User: The binding site on this target poses a mixed chemical problem. One of its strands offers backbone groups that want hydrogen-bonding partners, while the helix beside it mixes greasy patches with charges of both signs. A binder has to satisfy both at once. The target is a bacterial RNA 2',3'-cyclic phosphodiesterase, and the binder is a 68-residue minibinder.
Target sequence: MRCFISISIPDGIKKGMTAIQERLKKAGADVSWTRPEGMHLTLKFLGEVEEERLKEIGTALGLSIIGIKPFSLDISGIGTFPDIRRPRVIWIGLKEDGNNMIELQRNVENELERLGFTEEKRGFTPHITLGRIRSPKNIERLLNLVDEEKAIDLDGFEVTNIHLMQSELRPAGAIYTELISVELMES
Starting binder sequence: MEIIIELRRRDEPDGPAERIKITLRGSEEEAEELFDLLARRLAEILARGDYDEAELRLPRRRVARLRR

Computed backbone of the complex, before any changes:
Amino acid sequence: MRCFISISIPDGIKKGMTAIQERLKKAGADVSWTRPEGMHLTLKFLGEVEEERLKEIGTALGLSIIGIKPFSLDISGIGTFPDIRRPRVIWIGLKEDGNNMIELQRNVENELERLGFTEEKRGFTPHITLGRIRSPKNIERLLNLVDEEKAIDLDGFEVTNIHLMQSELRPAGAIYTELISVELMES
Amino acid sequence: MEIIIELRRRDEPDGPAERIKITLRGSEEEAEELFDLLARRLAEILARGDYDEAELRLPRRRVARLRR
């Protein structure tokens, strides 16, 4: 099964991101727009995972949050990957005043490397994918609309959970299943 | 199924325990296996010296108490 590790996005934030997508759709560009259930902050992709390995991954996730306090993430902007000259992905950026998100992601990488999941060598850029560009159709119009969204007025949110997610590609789009949830909680 | 970890920091013996809850979808047997794996790794965490005690619970089924 295809798995990844993520932080959930609150429904109120997702509604705001959907509203941004509806404005960007006016460009008429060829984009596969992320549905609300696919809106998440990905910490690590695991690829194909055997069901028998889920328990050891659950252990790794539980250990990854030891020493990590709940922290807030803020919206930092909107942009494209890899760059504005050859855009393939439209995203919302996330930032933190501290280092808890970076440390958490590093902990996840370290614990999963112990299990044989290769460390991602590219830097970690916290983001939520809004859509994936499929062709150059109307890209200039799309990029102009993205530039108009730079003054995003969305609330931040608190991180208290990480999740092991399964994704399944179906003809009607991807289906996401939460397999494990790890939270820091007060008694 | 839920698994609860409580850790007590060495430098805060009278402070609140750090609490982590793991929620999983699966059988009780799968939760028991995760419990066993966690207990082994928590012993390694305690050996590092930042925490003096760990308690690992499967509510209403199992408890493991570990000390450094």
């Amino acid at each position: 099964m295809r798995c990844f590790i993520s932080i959930s996005i609150p429904d109120g934030i997702k509604k705001g991101m959907t509203a941004i997508q509806e404005r960007l759709k006016k460009a008429g560009a060829d984009v596969s727009w992320t549905r609300p259930e696919g809106m998440h902050l990905t910490l690590k992709f695991l690829g194909e995972v055997e069901e028998e390995r889920l328990k050891e991954i659950g252990t790794a996730l539980g250990l990854s949050i030891i020493g990590i306090k709940p922290f807030s993430l803020d919206i930092s902007g909107i942009g494209t990957f890899p760059d504005i000259r050859r855009p393939r992905v439209i995203w919302i950026g996330l930032k933190e005043d501290g280092n808890n998100m970076i440390e958490l992601q590093r902990n996840v990488e370290n614990e999963l490397e112990r299990l044989g999941f290769t460390e991602e060598k590219r830097g970690f850029t916290p983001h939520i994918t809004l859509g994936r560009i499929r062709s150059p159709k109307n890209i200039e119009r799309l990029l102009n609309l993205v530039d108009e969204e730079k003054a995003i007025d969305l609330d931040g949110f608190e991180v208290t959970n990480i999740h092991l997610m399964q994704s399944e590609l179906r003809p009607a789009g991807a289906i996401y299943t939460e397999l494990i949830s790890v939270e820091l909680m007060e008694s | 199924m839920e698994i609860i970890i409580e850790l007590r920091r060495r430098d805060e013996p009278d402070g609140p325990a750090e609490r982590i809850k793991i929620t999983l979808r699966g059988s009780e047997e799968e939760a028991e296996e995760l419990f066993d794996l966690l207990a082994r790794r928590l012993a390694e965490i305690l050996a590092r010296g930042d925490y003096d005690e760990a308690e690992l619970r499967l509510p209403r089924r199992r408890v493991a108490r570990l000390r450094r």
How does the starting design approach the site?

Model: With a strand and a helix. Binder strand 2 (residues 18 to 25) pairs with the target strand around Leu179 to Met185, and binder helix 1 lies over the target helix that carries Lys55, Thr59 and Leu63. Everything said here about structure or binding is computed; none of it has been measured.

User: Take R19H + R41K first. Arg19 is on strand 2 and Arg41 on helix 1. What do they do in the baseline?

Model: Arg19 pairs with the target's Met185 through its backbone and rests its side chain there. Arg41 covers the target's Thr59, Leu63 and Arg114 and forms a salt bridge with Glu111. The double variant is predicted to weaken binding. His19 keeps the pairing and also reaches Ser187, but Lys41 loses Glu111 and Arg114. That loss may matter, though the two changes can't be separated. The baseline stays.

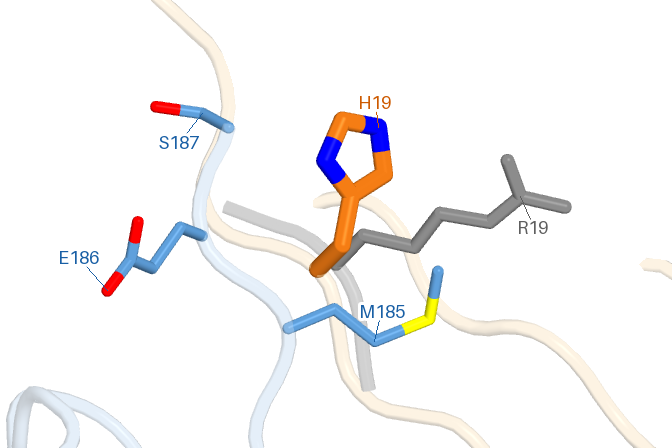
Close-up of R19H near the target's Met185, Glu186 and Ser187, with the old side chain in gray, the new one in orange and the target in blue. Here and below, any dashes link polar atoms that lie close in one sampled model; the discussion ignores those that don't recur across predictions.

User: What about L24V, on strand 2? Leu24 only grazes the target's Leu179 and Ile180.

Model: Computed binding goes down, so Leu24 is kept. Val24 has no steady contact with the target. A likely reason is that the shorter side chain gives up what little greasy contact there was.

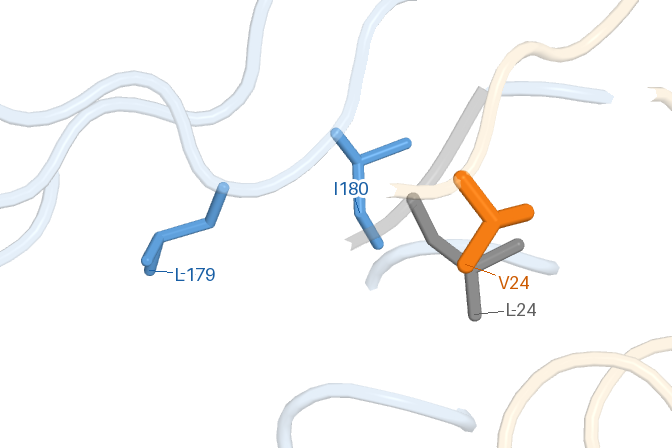
Close-up of L24V beside the target's Leu179 and Ile180.

User: R41L tests Arg41 alone, swapping its charge for a greasy side chain. Does the helix need that arginine?

Model: This variant is predicted to be strongly deleterious, and the baseline is unchanged. The model doesn't settle on a dependable placement, so there are no new contacts to read. Leucine can't form the salt bridge to the target's Glu111, and an uncharged side chain may suit this charged corner badly.

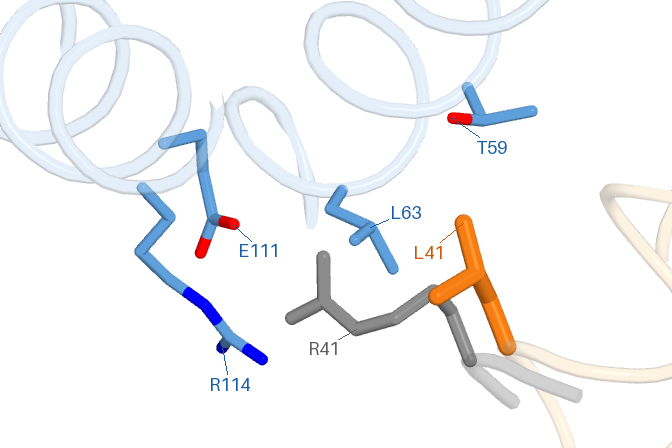
Close-up of R41L with the target's Thr59, Leu63, Glu111 and Arg114.

User: Now L34D. Leu34, on helix 1, lies against the target's Lys55, Gly58 and Thr59. Could an acid pair with that lysine?

Model: The prediction says otherwise: computed binding goes down by a large margin, and Leu34 stays. Again the complex has no reliable pose. Aspartate is small and charged, so it probably loses the greasy cover leucine gave, and the nearby lysine doesn't make up for it.

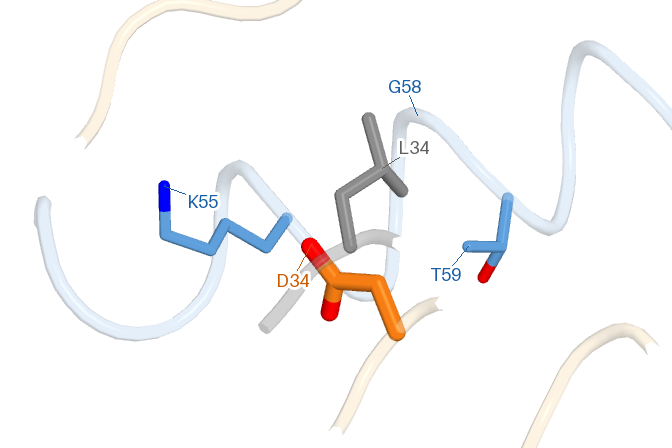
Close-up of L34D with the target's Lys55, Gly58 and Thr59.

User: And L38D, one helical turn further on? Leu38 sits on the target's Thr59.

Model: It is predicted to be deleterious, so the change is dropped. The whole binder shifts, and Asp38 ends up without a steady target contact. Arg41 picks up a salt bridge with the target's Glu56, but Leu7 lets go of the target's Ile66. A charge probably fits poorly where a greasy side chain was packed.

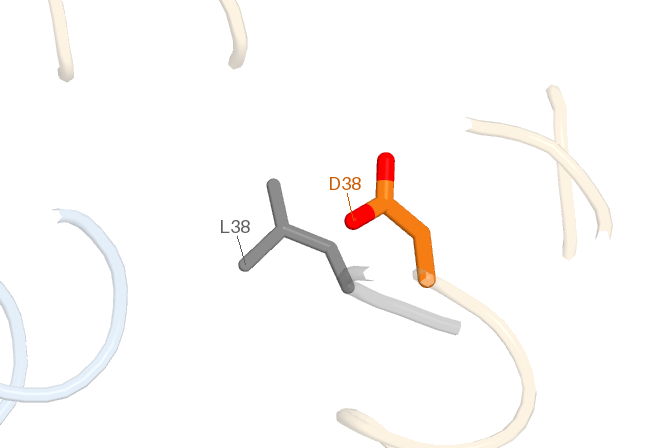
Close-up of L38D, with the old binder laid onto the new pose and no target residue near enough to be drawn.

User: L34W + Y51L moves bulk around. Leu34 has the contacts you described, and Tyr51, in a loop, covers the target's Ile66.

Model: The pair is predicted to weaken binding, and the baseline stands. Trp34 hydrogen-bonds to Thr59 and to the backbone of Lys55 on the target, yet Leu51 only grazes Ile66. The smaller side chain at 51 may cost contact, but the pair doesn't show which change hurts.

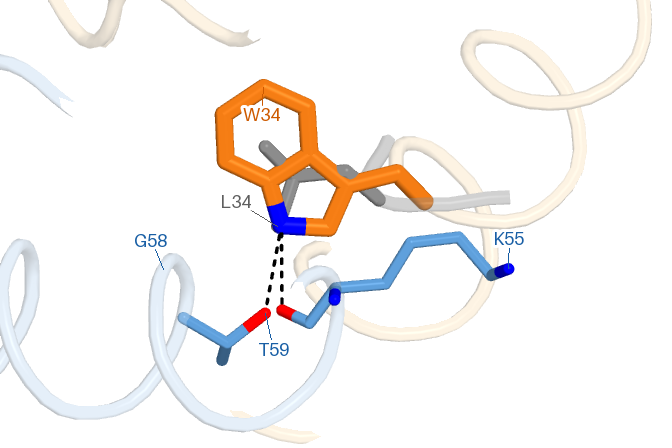
Close-up of L34W with the target's Lys55, Gly58 and Thr59.

User: R19K + L34Q keeps the charge at 19 and puts a neutral polar side chain at 34. Arg19 pairs with Met185, and Leu34 covers Lys55, Gly58 and Thr59.

Model: That one is predicted to be neutral, and it isn't carried forward. Lys19 keeps the strand pairing and reaches the target's Ser187, while Gln34 touches only Lys55. Unlike aspartate, glutamine brings no charge, which may be why position 34 tolerates it here.

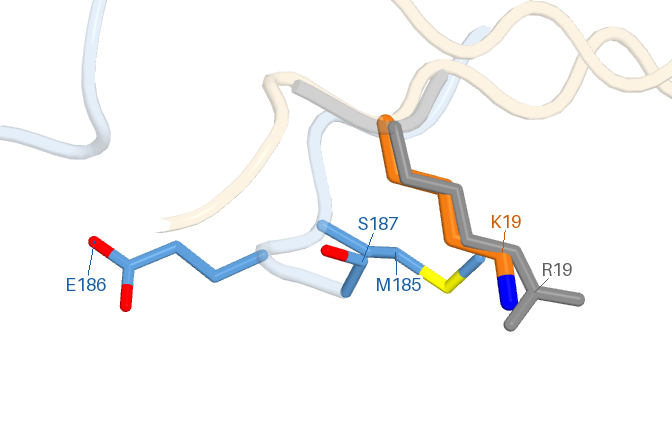
Close-up of R19K with the target's Met185, Glu186 and Ser187.

User: I22L + R41E reverses the charge at 41. Ile22, on strand 2, packs against the target's Gly62 and Val182, and Arg41 has its bridge to Glu111.

Model: Computed binding barely moves, so the baseline is kept. Leu22 holds Val182 but loses Gly62. Glu41 still covers Thr59 and Leu63, without the salt bridge. The contacts don't explain why this costs so little when R41L costs so much.

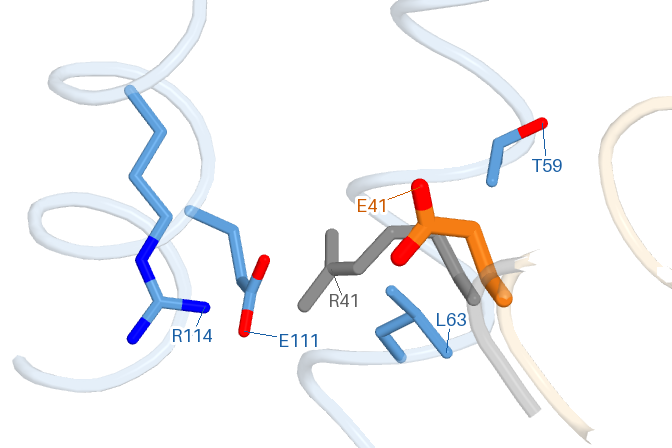
Close-up of R41E with the target's Thr59, Leu63, Glu111 and Arg114.

User: L38Y + L42V, both on helix 1? Leu38 packs on Thr59, and Leu42 lightly touches the target's Leu63 and Ile66.

Model: Together they are predicted to be deleterious, and neither is kept. No trustworthy pose comes out, so the contacts can't say why. Tyrosine's bulk and valine's shortness are both possible causes.

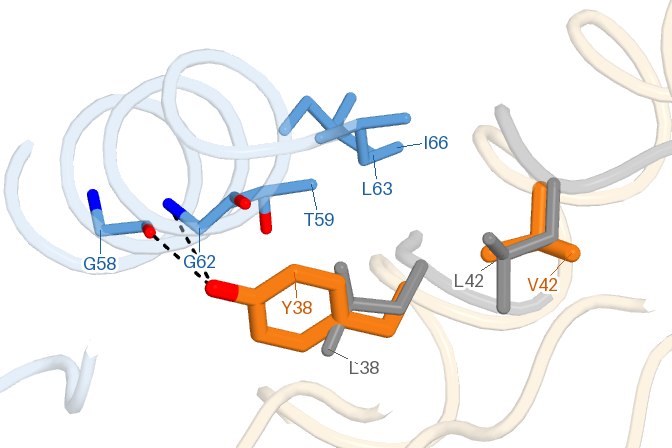
Close-up of L38Y and L42V with the target's Thr59, Gly62, Leu63 and Ile66 among the residues drawn.

User: S27P sits in the loop just before helix 1, where Ser27 touches nothing on the target. Can it matter?

Model: It is predicted to strengthen binding, and S27P joins the baseline. Pro27 doesn't touch the target either. Elsewhere, Leu38 now also packs on the target's Leu63, and Tyr51 hydrogen-bonds to the backbone of Gly67. Proline is stiff, so it may steady the loop leading into the helix, but that is only an inference.

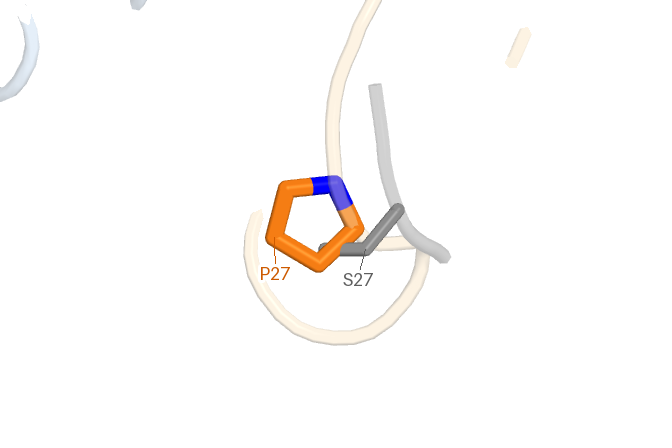
Close-up of S27P, where no target residue is near enough to be drawn.

User: On that new baseline, E18Q + T23S changes both ends of the strand pairing. Glu18's side chain hydrogen-bonds to the backbone of the target's Gly67, and Thr23 pairs with Ser181 through its backbone.

Model: Computed binding goes up, and both changes are carried forward. Gln18 now hydrogen-bonds to the backbone of Ile65, Gly67 and Ile68 and packs on Ile66. Ser23 keeps its pairing. A neutral amide can both give and accept hydrogen bonds, which may suit exposed backbone, though T23S could share the credit.

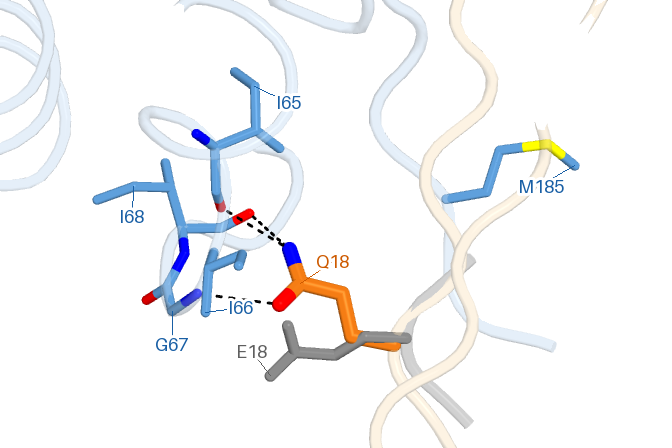
Close-up of E18Q with the target's Ile65, Ile66, Gly67, Ile68 and Met185.

User: E44D shortens an acid on helix 1. Glu44 forms a salt bridge with the target's Arg114.

Model: The change is predicted to be neutral, and Glu44 stays. Asp44 has no steady target contact, probably because it is shorter. That salt bridge seems to add little to the prediction.

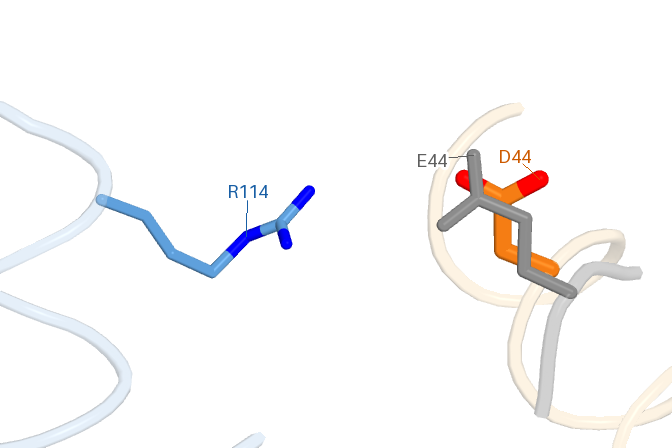
Close-up of E44D with the target's Arg114.

User: R8F + Q18R? Arg8, on strand 1, has no steady target contact, while Gln18 holds the backbone of Ile65, Gly67 and Ile68.

Model: Computed binding falls sharply, and the baseline is unchanged. Phe8 still touches nothing on the target. Arg18 loses the backbone hydrogen bonds and lies against the target's Lys69, so two positive charges probably repel. R8F may contribute as well.

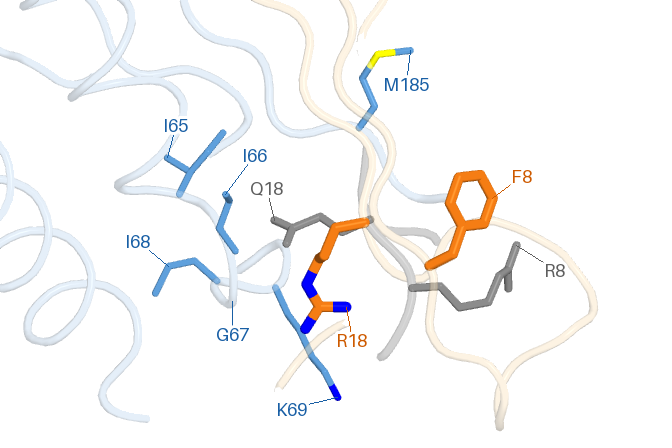
Close-up of R8F and Q18R with the target's Ile65, Ile66, Gly67, Ile68, Lys69 and Met185.

User: I22L + L38Y brings back two earlier changes in a new pairing. Ile22 packs on Gly62 and Val182, and Leu38 on Thr59 and Leu63.

Model: It is predicted to be strongly deleterious, so both are dropped. Yet contacts increase: Leu22 reaches Gly58, Ile180 and Val182, and Tyr38 hydrogen-bonds to the backbone of Gly58, Thr59 and Gly62. The contacts don't explain the drop. Crowding by the larger tyrosine is one possibility.

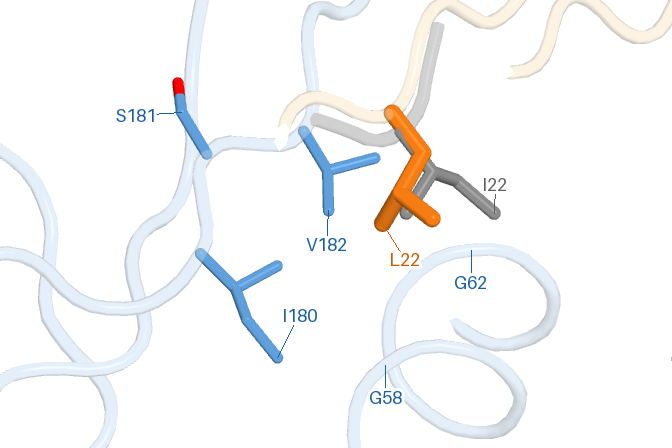
Close-up of I22L with the target's Gly58, Gly62, Ile180, Ser181 and Val182.

User: Q18R + E30Q tries arginine at 18 with a different partner. Glu30, on helix 1, rests on the target's Lys55.

Model: Again the prediction is a large loss, and Gln18 and Glu30 remain. Arg18 makes only slight contacts, Lys69 among them, and its backbone hydrogen bonds are gone. Gln30 merely skims Glu51 and Lys55. Arginine's positive charge near Lys69 is a plausible cause, but E30Q may play a part.

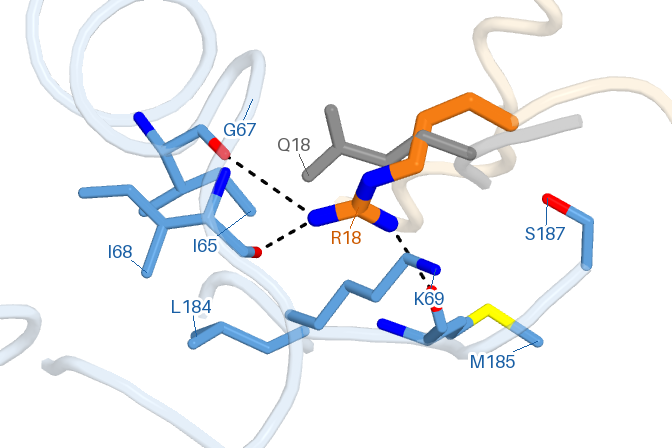
Close-up of Q18R with the target's Ile65, Gly67, Ile68, Lys69, Leu184, Met185 and Ser187.

User: L34M + I45V makes two mild greasy swaps on helix 1. In this baseline Leu34 packs on Lys55 alone, and Ile45 just brushes Leu63 and Ile66.

Model: The pair is predicted to be beneficial, and both changes enter the baseline. Met34 covers Lys55 and Gly58, and Val45 packs on Ile66. Methionine's flexible side chain may follow the surface better, but the gain belongs to the pair.

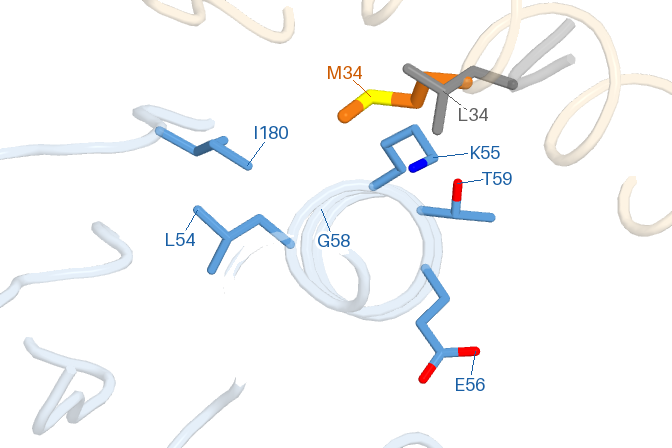
Close-up of L34M with the target's Lys55, Glu56, Gly58 and Thr59 among the residues drawn.

User: And L42A, which trims Leu42 where it lightly meets Leu63 and Ile66?

Model: Computed binding goes down, and Leu42 is retained. Ala42 has no steady contact with the target, so the smaller side chain probably leaves a greasy spot less well covered.

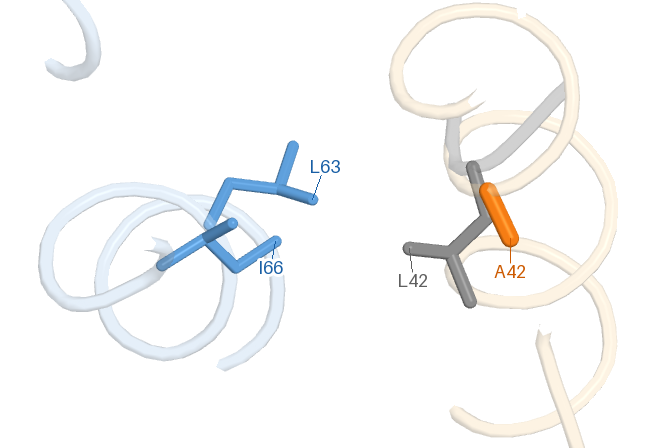
Close-up of L42A with the target's Leu63 and Ile66.

User: Which design stands best, then?

Model: The one carrying S27P + E18Q + T23S + L34M + I45V. It is predicted to bind far more strongly than the starting design, though whether it binds at all is unknown.
Final binder sequence: MEIIIELRRRDEPDGPAQRIKISLRGPEEEAEEMFDLLARRLAEVLARGDYDEAELRLPRRRVARLRR

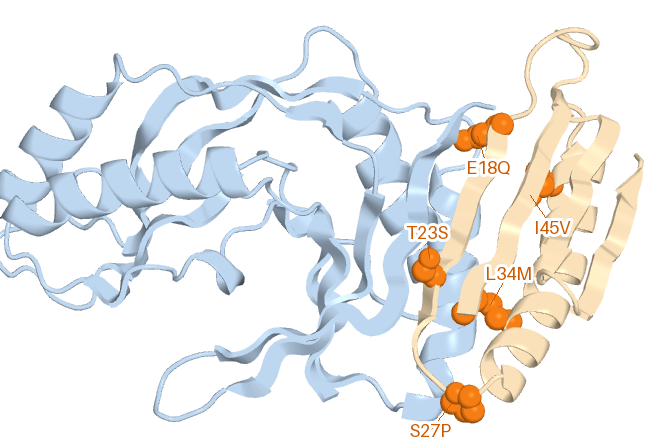
The whole final complex, with the target in pale blue, the binder in pale orange and the side chains that differ from the start as orange spheres.

User: What does this target want from a binder?

Model: The predictions favor a strand that pairs with the target's Ser181 to Met185, flanked by a helix with a greasy face. On the strand, position 18 favors a neutral polar side chain such as glutamine, which can hold the backbone around Gly67. Arginine there is best avoided: both variants with it fall sharply, though each has a second change. Position 24 favors leucine over valine. Lys21, which forms a salt bridge with the target's Glu183, is untested.

On the helix, position 34 favors an uncharged side chain, with methionine or leucine the safest picks and aspartate a poor one. Position 38 favors leucine: aspartate weakens predicted binding, and tyrosine appears only in pairs that lose. Position 42 also favors leucine, since alanine costs binding even though the contact is light. Valine at 45 belongs to a winning pair. At 41, arginine is the safe choice and leucine the one to avoid; glutamate's neutral result, in a pair, leaves the role of charge there unsettled. Position 44 accepts either acid.

Residues away from the interface count too. Proline at 27 touches nothing on the target, yet the predictions favor it.